Interviewer: The binder covers a patch of helix and adjoining loop on FliT, the Shewanella flagellar chaperone for FliD.

The target sequence is: MHHSQINTQNVVSTLDSLNEQMNEIIRQVTTLSIDNENIDFLVLKLQEFVGQRQLLLEALVADEQFVDRDYLQLQFSLTQACTEKANVFLLDRQALLHAGSNSQRHINVYKSIDANR

The starting antibody Fv is: VH: QVQLVQSGAEVKKPGASVKVSCKASGYTFTDDKIVWVRQAPGQGLEWMGDLLIVWDKKFYSENFKGRVTMTRDTSTSTVYMELSSLRSEDTAVYYCARRRSEDIVTDHWGQGTLVTVSS VL: DIQMTQSPSSLSASVGDRVTITCQASQDTGRPVSWYQQKPGKAPKLLIYYTSKLEDGVPSRFSGSGSGQDYTLTISSLQPEDFATYYCLQDGPSTSTFGQGTKLEIK

Backbone model:
């Protein structure tokens, strides 16, 4: 019984913090030149936050005591928006790297992010 | 064009169940929520529950909890509402409606399904 | 649970009249209100959402306002097609509550 109870407010609070951090990463990548090396680090951070966020959302979806219907629909809408933006970053970066830039290591980073979609 | 097409009118006896279908088209079915609302003759609108399609997550009004079941079939873009243990006061037009994700507004309604419960 | 009380329950008016329909929430939830029009034998139609935003394709003679517990739908100059029943709706986090409706009839 005690192990099945989830502090819903802590989960929502953490999701809101992750959403703000992910939005900031997207803003930063949008303002950087596509050849800026910091994009690779920011894309990895985005991947980590997406994973953390997904685990928390799965917990809320499974929680029969969580009744905030609009919050869940909003989270789905945010996932779609973030995923669309991230895919644009991935495609633009891959196009740059394919056009004669550099190493197999950079390509593997973007493949990892794509797989987590 | 968003369109919600519901199954036809039904006549039921007290104690039976009814299952109303709602087929969606003109948008990506899994992007949005489907809401069920009923209207007894000469009466106002009464919310019954929501189905968030992507996660199959159900939210039922306490007035119907235990008697209502909402399901979906993503391969046919169809939602079902089943109401059990019918009584005469369940005689109503049953509507499905789309609640769009971009601003969380109920914007399109099906044509309604009349369910008549009589002995 | 939130209750939404509409006033008046029915109203007679003439073409060209300005009509005001109110909706009062039993408590201030901070949530916006939407307004629907329903003609006999037809499904409801969205007019106004987020308290004051006009849905695409809805004539500009319809407007909405309000905050806290008190919300208003206004029709600035009635047309023959506006005679219908009007409902407010407030979507809470766990429930949706309609007002009981206002029937607008031709005088």
């Amino acid at each position: 019984m005690h192990h099945s109870q989830i502090n819903t407010q802590n989960v929502v609070s953490t999701l809101d913090s992750l959403n703000e951090q992910m939005n900031e990463i997207i803003r930063q990548v949008t303002t950087l030149s596509i050849d800026n090396e910091n994009i690779d680090f920011l894309v990895l951070k985005l991947q980590e936050f997406v994973g953390q966020r997904q685990l928390l959302l799965e917990a809320l979806v499974a929680d029969e005591q969580f009744v905030d219907r609009d919050y869940l629909q909003l989270q789905f809408s945010l996932t779609q928006a973030c995923t669309e933006k991230a895919n644009v970053f991935l495609l633009d970066r891959q196009a740059l790297l394919h056009a004669g830039s550099n190493s197999q290591r950079h390509i593997n980073v973007y493949k990892s992010i794509d797989a987590n979609r | 064009q968003v369109q919600l097409v519901q199954s036809g009118a039904e006549v039921k006896k007290p104690g039976a169940s009814v299952k109303v279908s709602c087929k969606a088209s003109g948008y990506t079915f899994t992007d949005d929520k489907i809401v069920w609302v009923r209207q007894a003759p000469g009466q106002g609108l009464e919310w019954m529950g929501d189905l968030l399609i992507v996660w199959d997550k159900k939210f039922y009004s306490e007035n119907f909890k235990g008697r209502v079941t909402m399901t979906r079939d993503t391969s046919t873009s169809t939602v079902y509402m089943e109401l059990s243990s019918l009584r005469s006061e369940d005689t109503a037009v049953y509507y499905c409606a789309r609640r769009r994700s971009e601003d969380i507004v109920t914007d399109h309604w099906g044509q309604g399904t009349l369910v008549t419960v009589s002995s | 649970d939130i209750q939404m009380t509409q006033s008046p329950s029915s109203l007679s008016a003439s073409v060209g009249d300005r009509v005001t329909i109110t909706c009062q929430a039993s408590q201030d939830t901070g949530r916006p209100v939407s307004w629907y029009q329903q003609k006999p034998g037809k499904a409801p139609k969205l007019l106004i959402y987020y308290t004051s935003k006009l849905e695409d394709g809805v004539p500009s003679r319809f407007s909405g306002s309000g905050s806290g517990q008190d919300y208003t739908l206004t029709i600035s100059s009635l047309q023959p097609e506006d005679f219908a029943t009007y409902y407010c709706l407030q979507d809470g986090p766990s429930t949706s509550t309609f007002g009981q409706g206002t029937k607008l009839e031709i005088k």

How should I read the steps?

Designer: All structures and binding effects here are predicted by computation, not measured. Numbering is sequential along each chain, and binder residues are marked heavy or light. Each step is compared with the baseline, the best design so far.

Interviewer: What happens with heavy Arg99Ile in CDR-H3 and light Ser94Arg in CDR-L3?

Designer: They are predicted to be harmless, no more, so the baseline stays. Heavy Ile99 gives up a salt bridge to target Asp70 but also removes a positive charge near target Arg69, effects that may cancel. Light Arg94 rests against target Val67, as serine does.

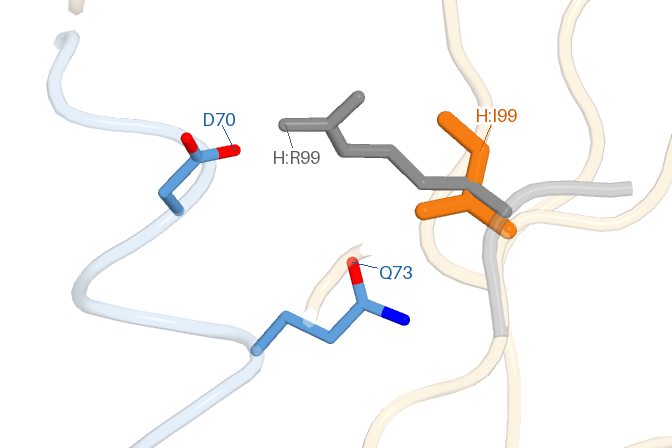
Heavy Arg99Ile beside target Asp70 and Gln73, with the old side chain gray, the new one orange and target residues blue. Throughout, dashed lines are the polar contacts of just the one model drawn; the discussion ignores those that don't recur across predictions.

Interviewer: And heavy Asp50Asn and Leu52Met in CDR-H2, with light Arg31Glu in CDR-L1?

Designer: Predicted affinity decreases, and the variant cannot be placed reliably. In the baseline, heavy Asp50 pairs with target Arg69, and light Arg31 with target Asp70. Neutralizing one charge and reversing the other plausibly spoils that match. The part played by heavy position 52, beside target Leu72 and Gln73, is unclear.

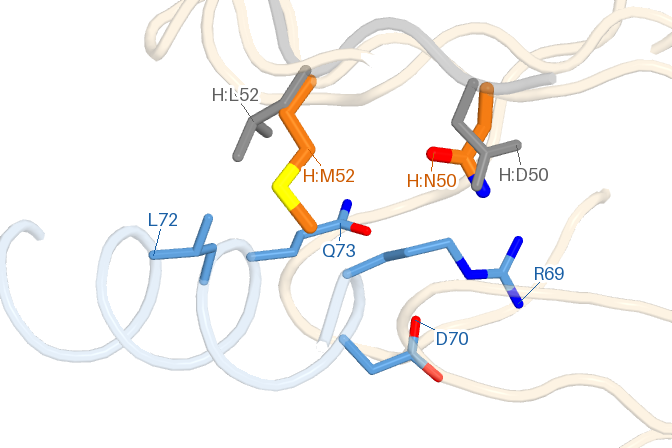
Heavy Leu52Met and Asp50Asn, overlaid on the earlier pose, near target Arg69, Asp70, Leu72 and Gln73.

Interviewer: What about heavy Asp31Phe in CDR-H1, heavy Leu52Phe and Phe59Lys in CDR-H2, and light Arg31Gly?

Designer: The design is much less likely to bind, by the model, and has no dependable pose. Heavy Phe31 cannot make aspartate's hydrogen bond to target Gln80, and light Gly31 cannot form a salt bridge. Heavy Phe59 lies against target Val67 and Arg69, where lysine may be repelled.

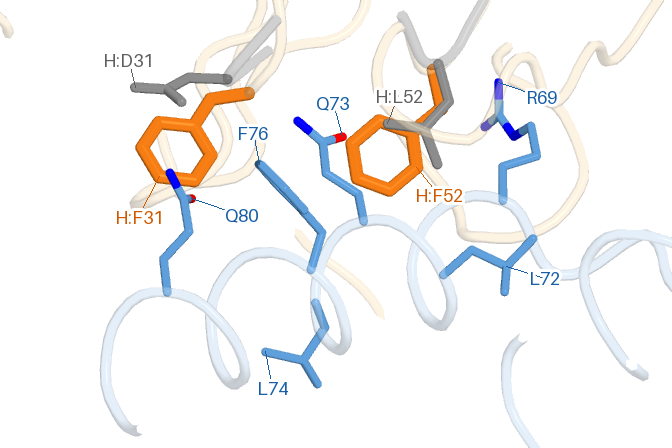
Heavy Asp31Phe and Leu52Phe, overlaid on the earlier pose, near target Leu72, Gln73, Phe76 and Gln80.

Interviewer: How do heavy Asp31Thr, Trp55Arg and Phe59Tyr fare?

Designer: They are predicted to impair binding severely, and the placement is uncertain. Heavy Trp55, in CDR-H2, covers target Val61, Leu72 and Phe76. Charged arginine seems ill suited to that hydrophobic patch, though the other substitutions could contribute.

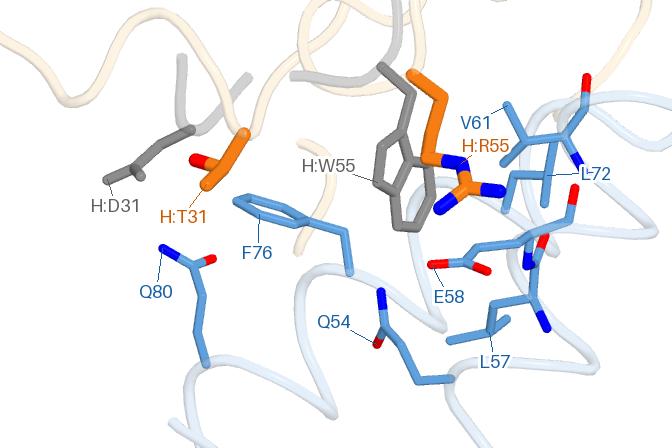
Heavy Trp55Arg and Asp31Thr, overlaid on the earlier pose, near target Val61, Leu72, Phe76 and Gln80.

Interviewer: What comes of heavy Lys33Pro in CDR-H1 and light Asp91Glu in CDR-L3?

Designer: The modelled interaction gets stronger, and this becomes the baseline. Heavy Pro33 stays against target Gln73 but loses lysine's hydrogen bond to the target Arg69 backbone. Heavy Leu52 and Arg99 now lean on that arginine, while light Glu91 only grazes it. Proline may steady the loop or help by removing a positive charge, but neither substitution is tested alone.

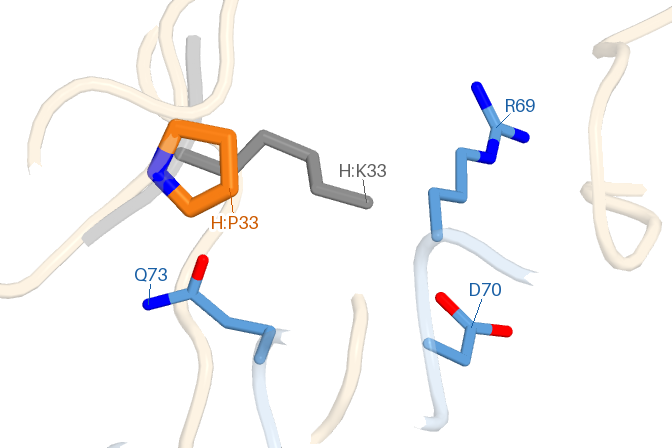
Heavy Lys33Pro beside target Arg69, Asp70 and Gln73.

Interviewer: Then heavy Asp32His, Leu52Met and Lys57Arg, with light Gly92Leu?

Designer: Predicted affinity increases, and all four carry forward. In CDR-H2, heavy Arg57 hydrogen-bonds to the backbone of target Val61 and Phe66, where lysine reaches Val61 and Asp63. Arginine's broad tip suits backbone carbonyls. Heavy Met52 trades target Arg69 for Gln73, and light Leu92, in CDR-L3, keeps a backbone bond to target Arg69. Heavy His32, in CDR-H1, makes no lasting contact, but its neighbor Asp31 gains target Phe76. The credit cannot be divided.

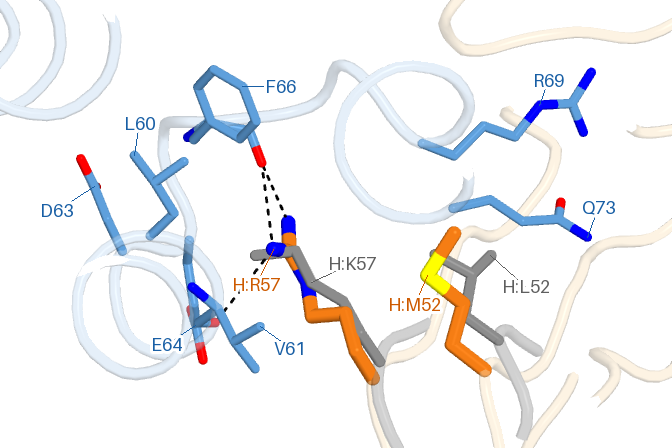
Heavy Lys57Arg and Leu52Met near target Val61, Phe66, Arg69 and Gln73.

Interviewer: What of heavy Met52Leu, heavy Thr106Ile in CDR-H3 and light Glu91Asn?

Designer: This step is predicted to be helpful and becomes the baseline. Restored heavy Leu52 nestles against target Arg69 and Leu72, and heavy Ile106 stays clear of the target. Light Asn91 drops the salt bridge to target Arg69 that glutamate makes in the preceding design, and heavy Arg99 loses its own to target Asp70. The contacts do not readily explain the gain.

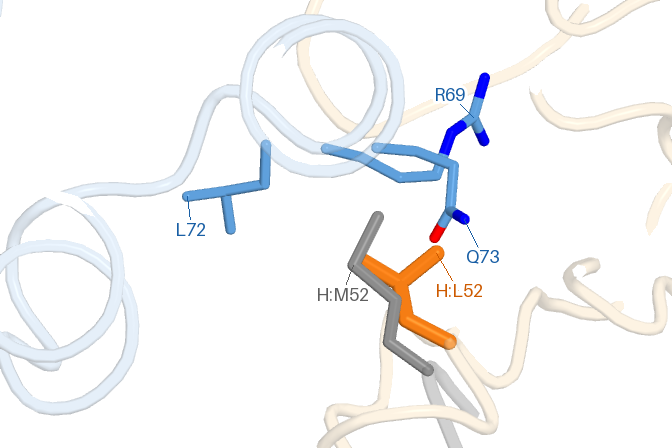
Heavy Met52Leu beside target Arg69, Leu72 and Gln73.

Interviewer: Suppose heavy Phe59Leu comes with heavy Ser101Asp and Asp103Trp in CDR-H3, and light Pro93Gly in CDR-L3?

Designer: Predicted affinity decreases sharply, with no trustworthy pose. In the baseline, light Pro93 sits against target Asp68 and bonds backbone to backbone with target Arg69, an arrangement flexible glycine may loosen. The step also replaces the ring at heavy position 59 and the serine that hydrogen-bonds to target Gln73.

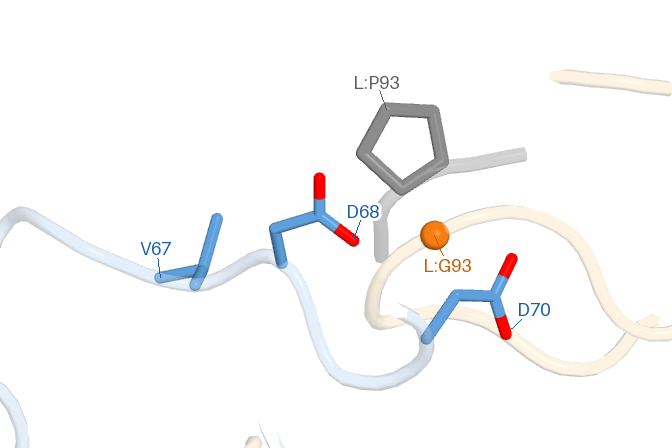
Light Pro93Gly beside target Val67, Asp68 and Asp70.

Interviewer: And heavy Phe59Gly, heavy Glu102Arg in CDR-H3 and light Leu92Thr?

Designer: The modelled interaction gets far weaker. Heavy Gly59 loses target Val67 and merely brushes Arg69, and light Pro93 loses its backbone bond to that arginine. The other two positions are marginal contacts before and after, so the missing ring is the likeliest cause.

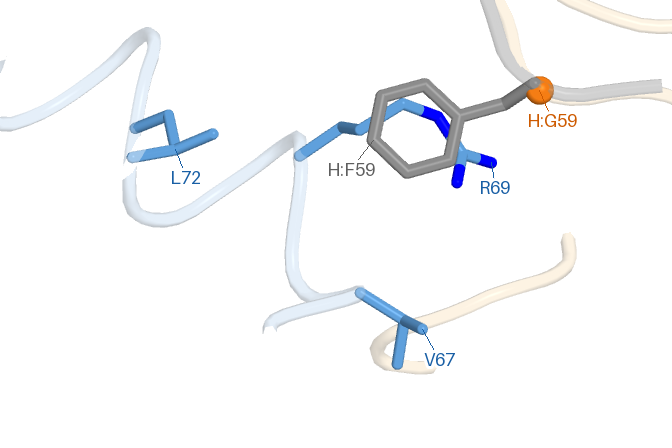
Heavy Phe59Gly beside target Val67, Arg69 and Leu72.

Interviewer: How about heavy Pro33Ile, Phe59Ile and Arg99Pro?

Designer: They are predicted to be very harmful. Heavy Ile33 still meets target Gln73, and heavy Ile59 still meets target Val67 and Arg69, so contacts explain little there. Heavy Pro99 has no stable contact and may distort CDR-H3, since heavy Ser101 loses its hydrogen bond to target Gln73.

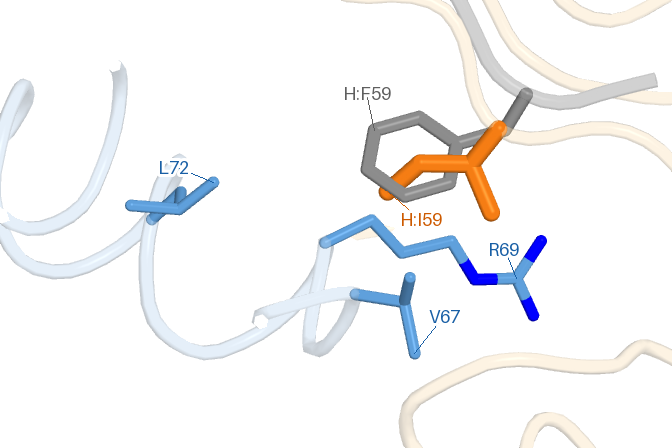
Heavy Phe59Ile beside target Val67, Arg69 and Leu72.

Interviewer: What do heavy Pro33Met and light Ser52Asp in CDR-L2 do?

Designer: By the model, this variant is less likely to bind. Heavy Met33 reaches target Arg69 as well as Gln73, but heavy Leu52 loses Arg69 and heavy Asp31 loses target Phe76. The longer side chain may displace its neighbors. Light position 52 stays out of contact, although its new charge could matter.

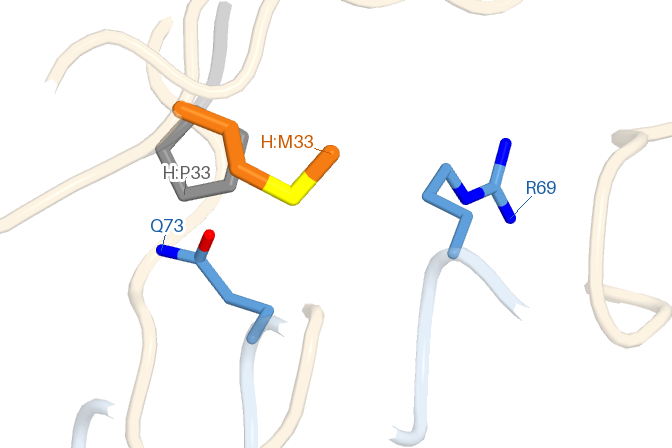
Heavy Pro33Met beside target Arg69 and Gln73.

Interviewer: And heavy Ile104Asn and Ile106Pro in CDR-H3, with light Arg31Gln and Asn91Asp?

Designer: There is a large decrease in predicted affinity. Heavy Ile104 lies across target Asp70, Gln73 and Leu74, whereas asparagine hydrogen-bonds to Asp70 but abandons Leu74. Light Gln31 forfeits arginine's salt bridges to target Asp68 and Asp70. Light Asp91 gains one to target Arg69, apparently too little compensation, and heavy Pro106 remains out of contact.

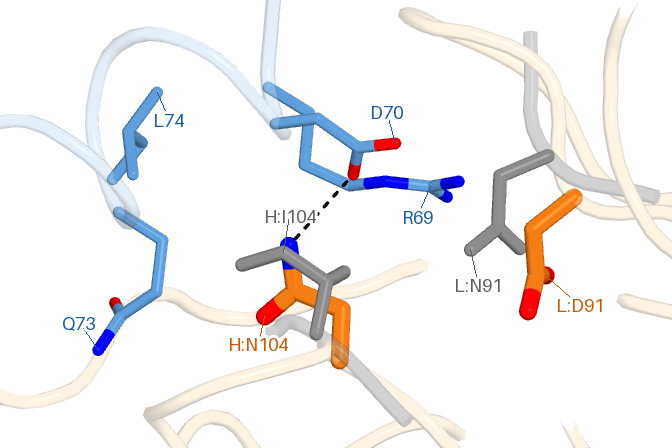
Heavy Ile104Asn and light Asn91Asp near target Arg69, Asp70, Gln73 and Leu74.

Interviewer: What follows from heavy Pro33Lys and Asp50Trp, with light Ser94Met and Thr95His in CDR-L3?

Designer: Binding is predicted to be greatly impaired, and the pose is unreliable. Heavy Trp50 cannot make aspartate's salt bridge to target Arg69. It may also crowd that arginine, as may the larger light residues, since light Thr95 bonds to it through the backbone and light Ser94 adjoins target Val67.

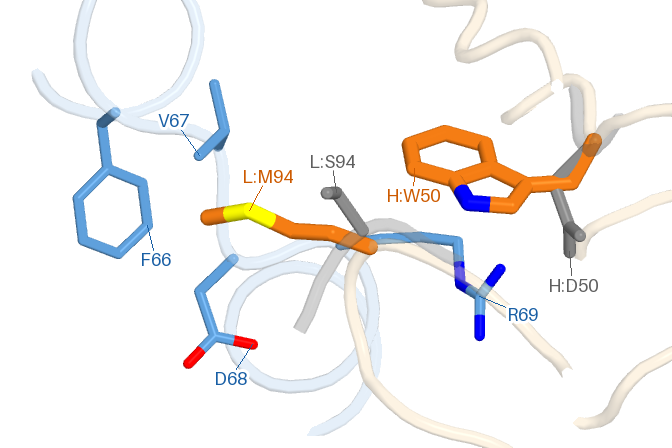
Light Ser94Met and heavy Asp50Trp, overlaid on the earlier pose, near target Val67, Asp68 and Arg69.

Interviewer: Take heavy Phe59Ile, Arg99Val and Ser101Arg, with light Asn91Asp. What results?

Designer: A much weaker modelled interaction. Heavy Arg101 hydrogen-bonds to target Gln80 instead of Gln73. Heavy Ile59 keeps target Val67 but loses Arg69, and heavy Val99 holds no contact. Light Asp91 again pairs with target Arg69, which seems not to offset those losses.

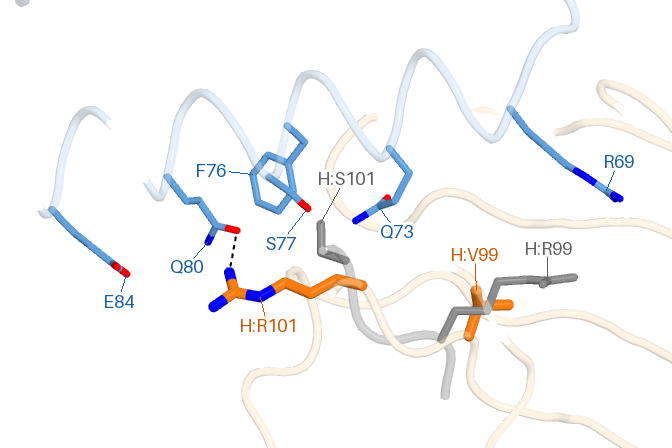
Heavy Ser101Arg and Arg99Val near target Arg69, Gln73 and Gln80.

Interviewer: What about heavy Asp31Glu with light Arg31Ile, Asn91Phe and Ser94Thr?

Designer: The combination is predicted to be harmful. Heavy Glu31 preserves aspartate's contacts with target Gln73, Phe76 and Gln80, and light positions 91 and 94 change little in what they touch. Light Ile31, however, loses the salt bridges to target Asp68 and Asp70, the most plausible cause.

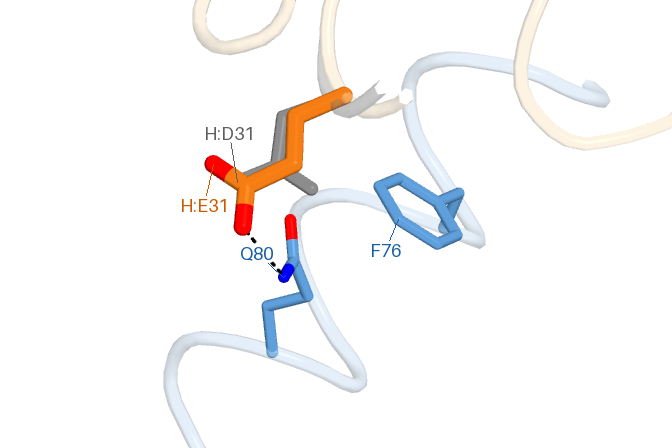
Heavy Asp31Glu beside target Phe76 and Gln80.

Interviewer: And heavy Leu52Asn with light Thr95Val?

Designer: The model makes this one far less likely to bind, and the pose shifts. Heavy Asn52 hydrogen-bonds to target Gln73 but no longer rests on Arg69 and Leu72. Light Val95 keeps its backbone bond to target Arg69, which points toward the loss of nonpolar packing at heavy position 52.

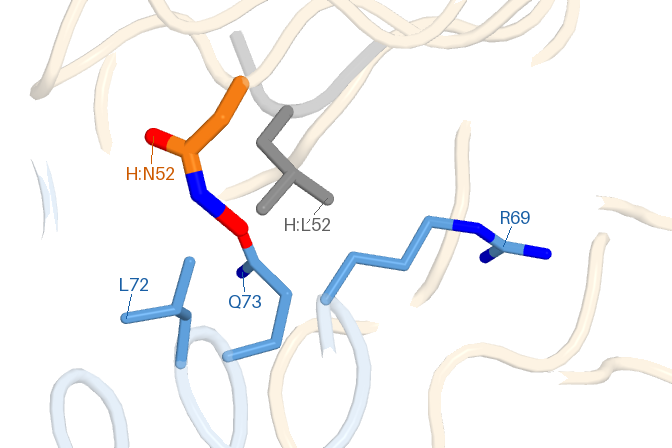
Heavy Leu52Asn beside target Arg69, Leu72 and Gln73.

Interviewer: Which design is best overall?

Designer: The baseline from the step that restores heavy Leu52. It carries heavy Asp32His, Lys33Pro, Lys57Arg and Thr106Ile, plus light Asp91Asn and Gly92Leu. Its predicted affinity increases greatly over the start, and its interface is modelled with confidence.

Its sequence is: VH: QVQLVQSGAEVKKPGASVKVSCKASGYTFTDHPIVWVRQAPGQGLEWMGDLLIVWDRKFYSENFKGRVTMTRDTSTSTVYMELSSLRSEDTAVYYCARRRSEDIVIDHWGQGTLVTVSS VL: DIQMTQSPSSLSASVGDRVTITCQASQDTGRPVSWYQQKPGKAPKLLIYYTSKLEDGVPSRFSGSGSGQDYTLTISSLQPEDFATYYCLQNLPSTSTFGQGTKLEIK

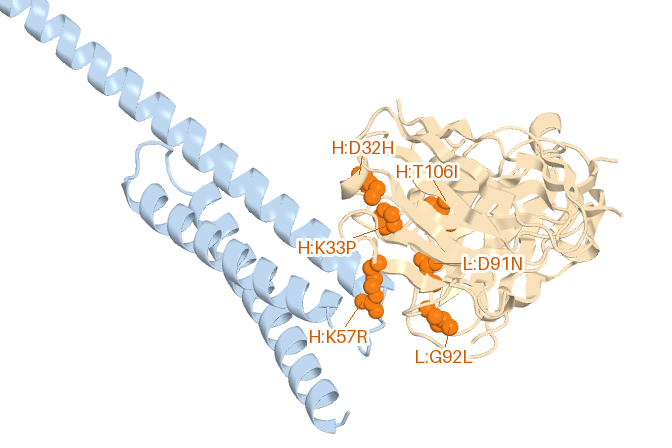
The whole final complex, with the target pale blue, the binder pale orange and side chains that differ from the start as orange spheres.

Interviewer: So what does this target want from a binder?

Designer: The predictions favor enclosing target Arg69 with an acid at heavy position 50, phenylalanine at heavy 59, and hydrogen bonds from light Pro93, Thr95 and Ser96. They favor light Arg31 facing target Asp68 and Asp70. The hydrophobic surface suits heavy Leu52, Val54 and Trp55 around target Leu72 and Phe76, and heavy Ile104 over target Leu74. Compact heavy Pro33 and Ser101 meet target Gln73, heavy Asp31 reaches target Gln80, and heavy Arg57 bonds to the target backbone.

Every step that replaces heavy Asp50, heavy Phe59 or light Arg31 lowers predicted affinity, though always alongside other substitutions. The predictions also argue against crowding target Arg69 and against trading nonpolar packing at heavy positions 52, 55 or 104 for polar side chains, even where a new hydrogen bond appears.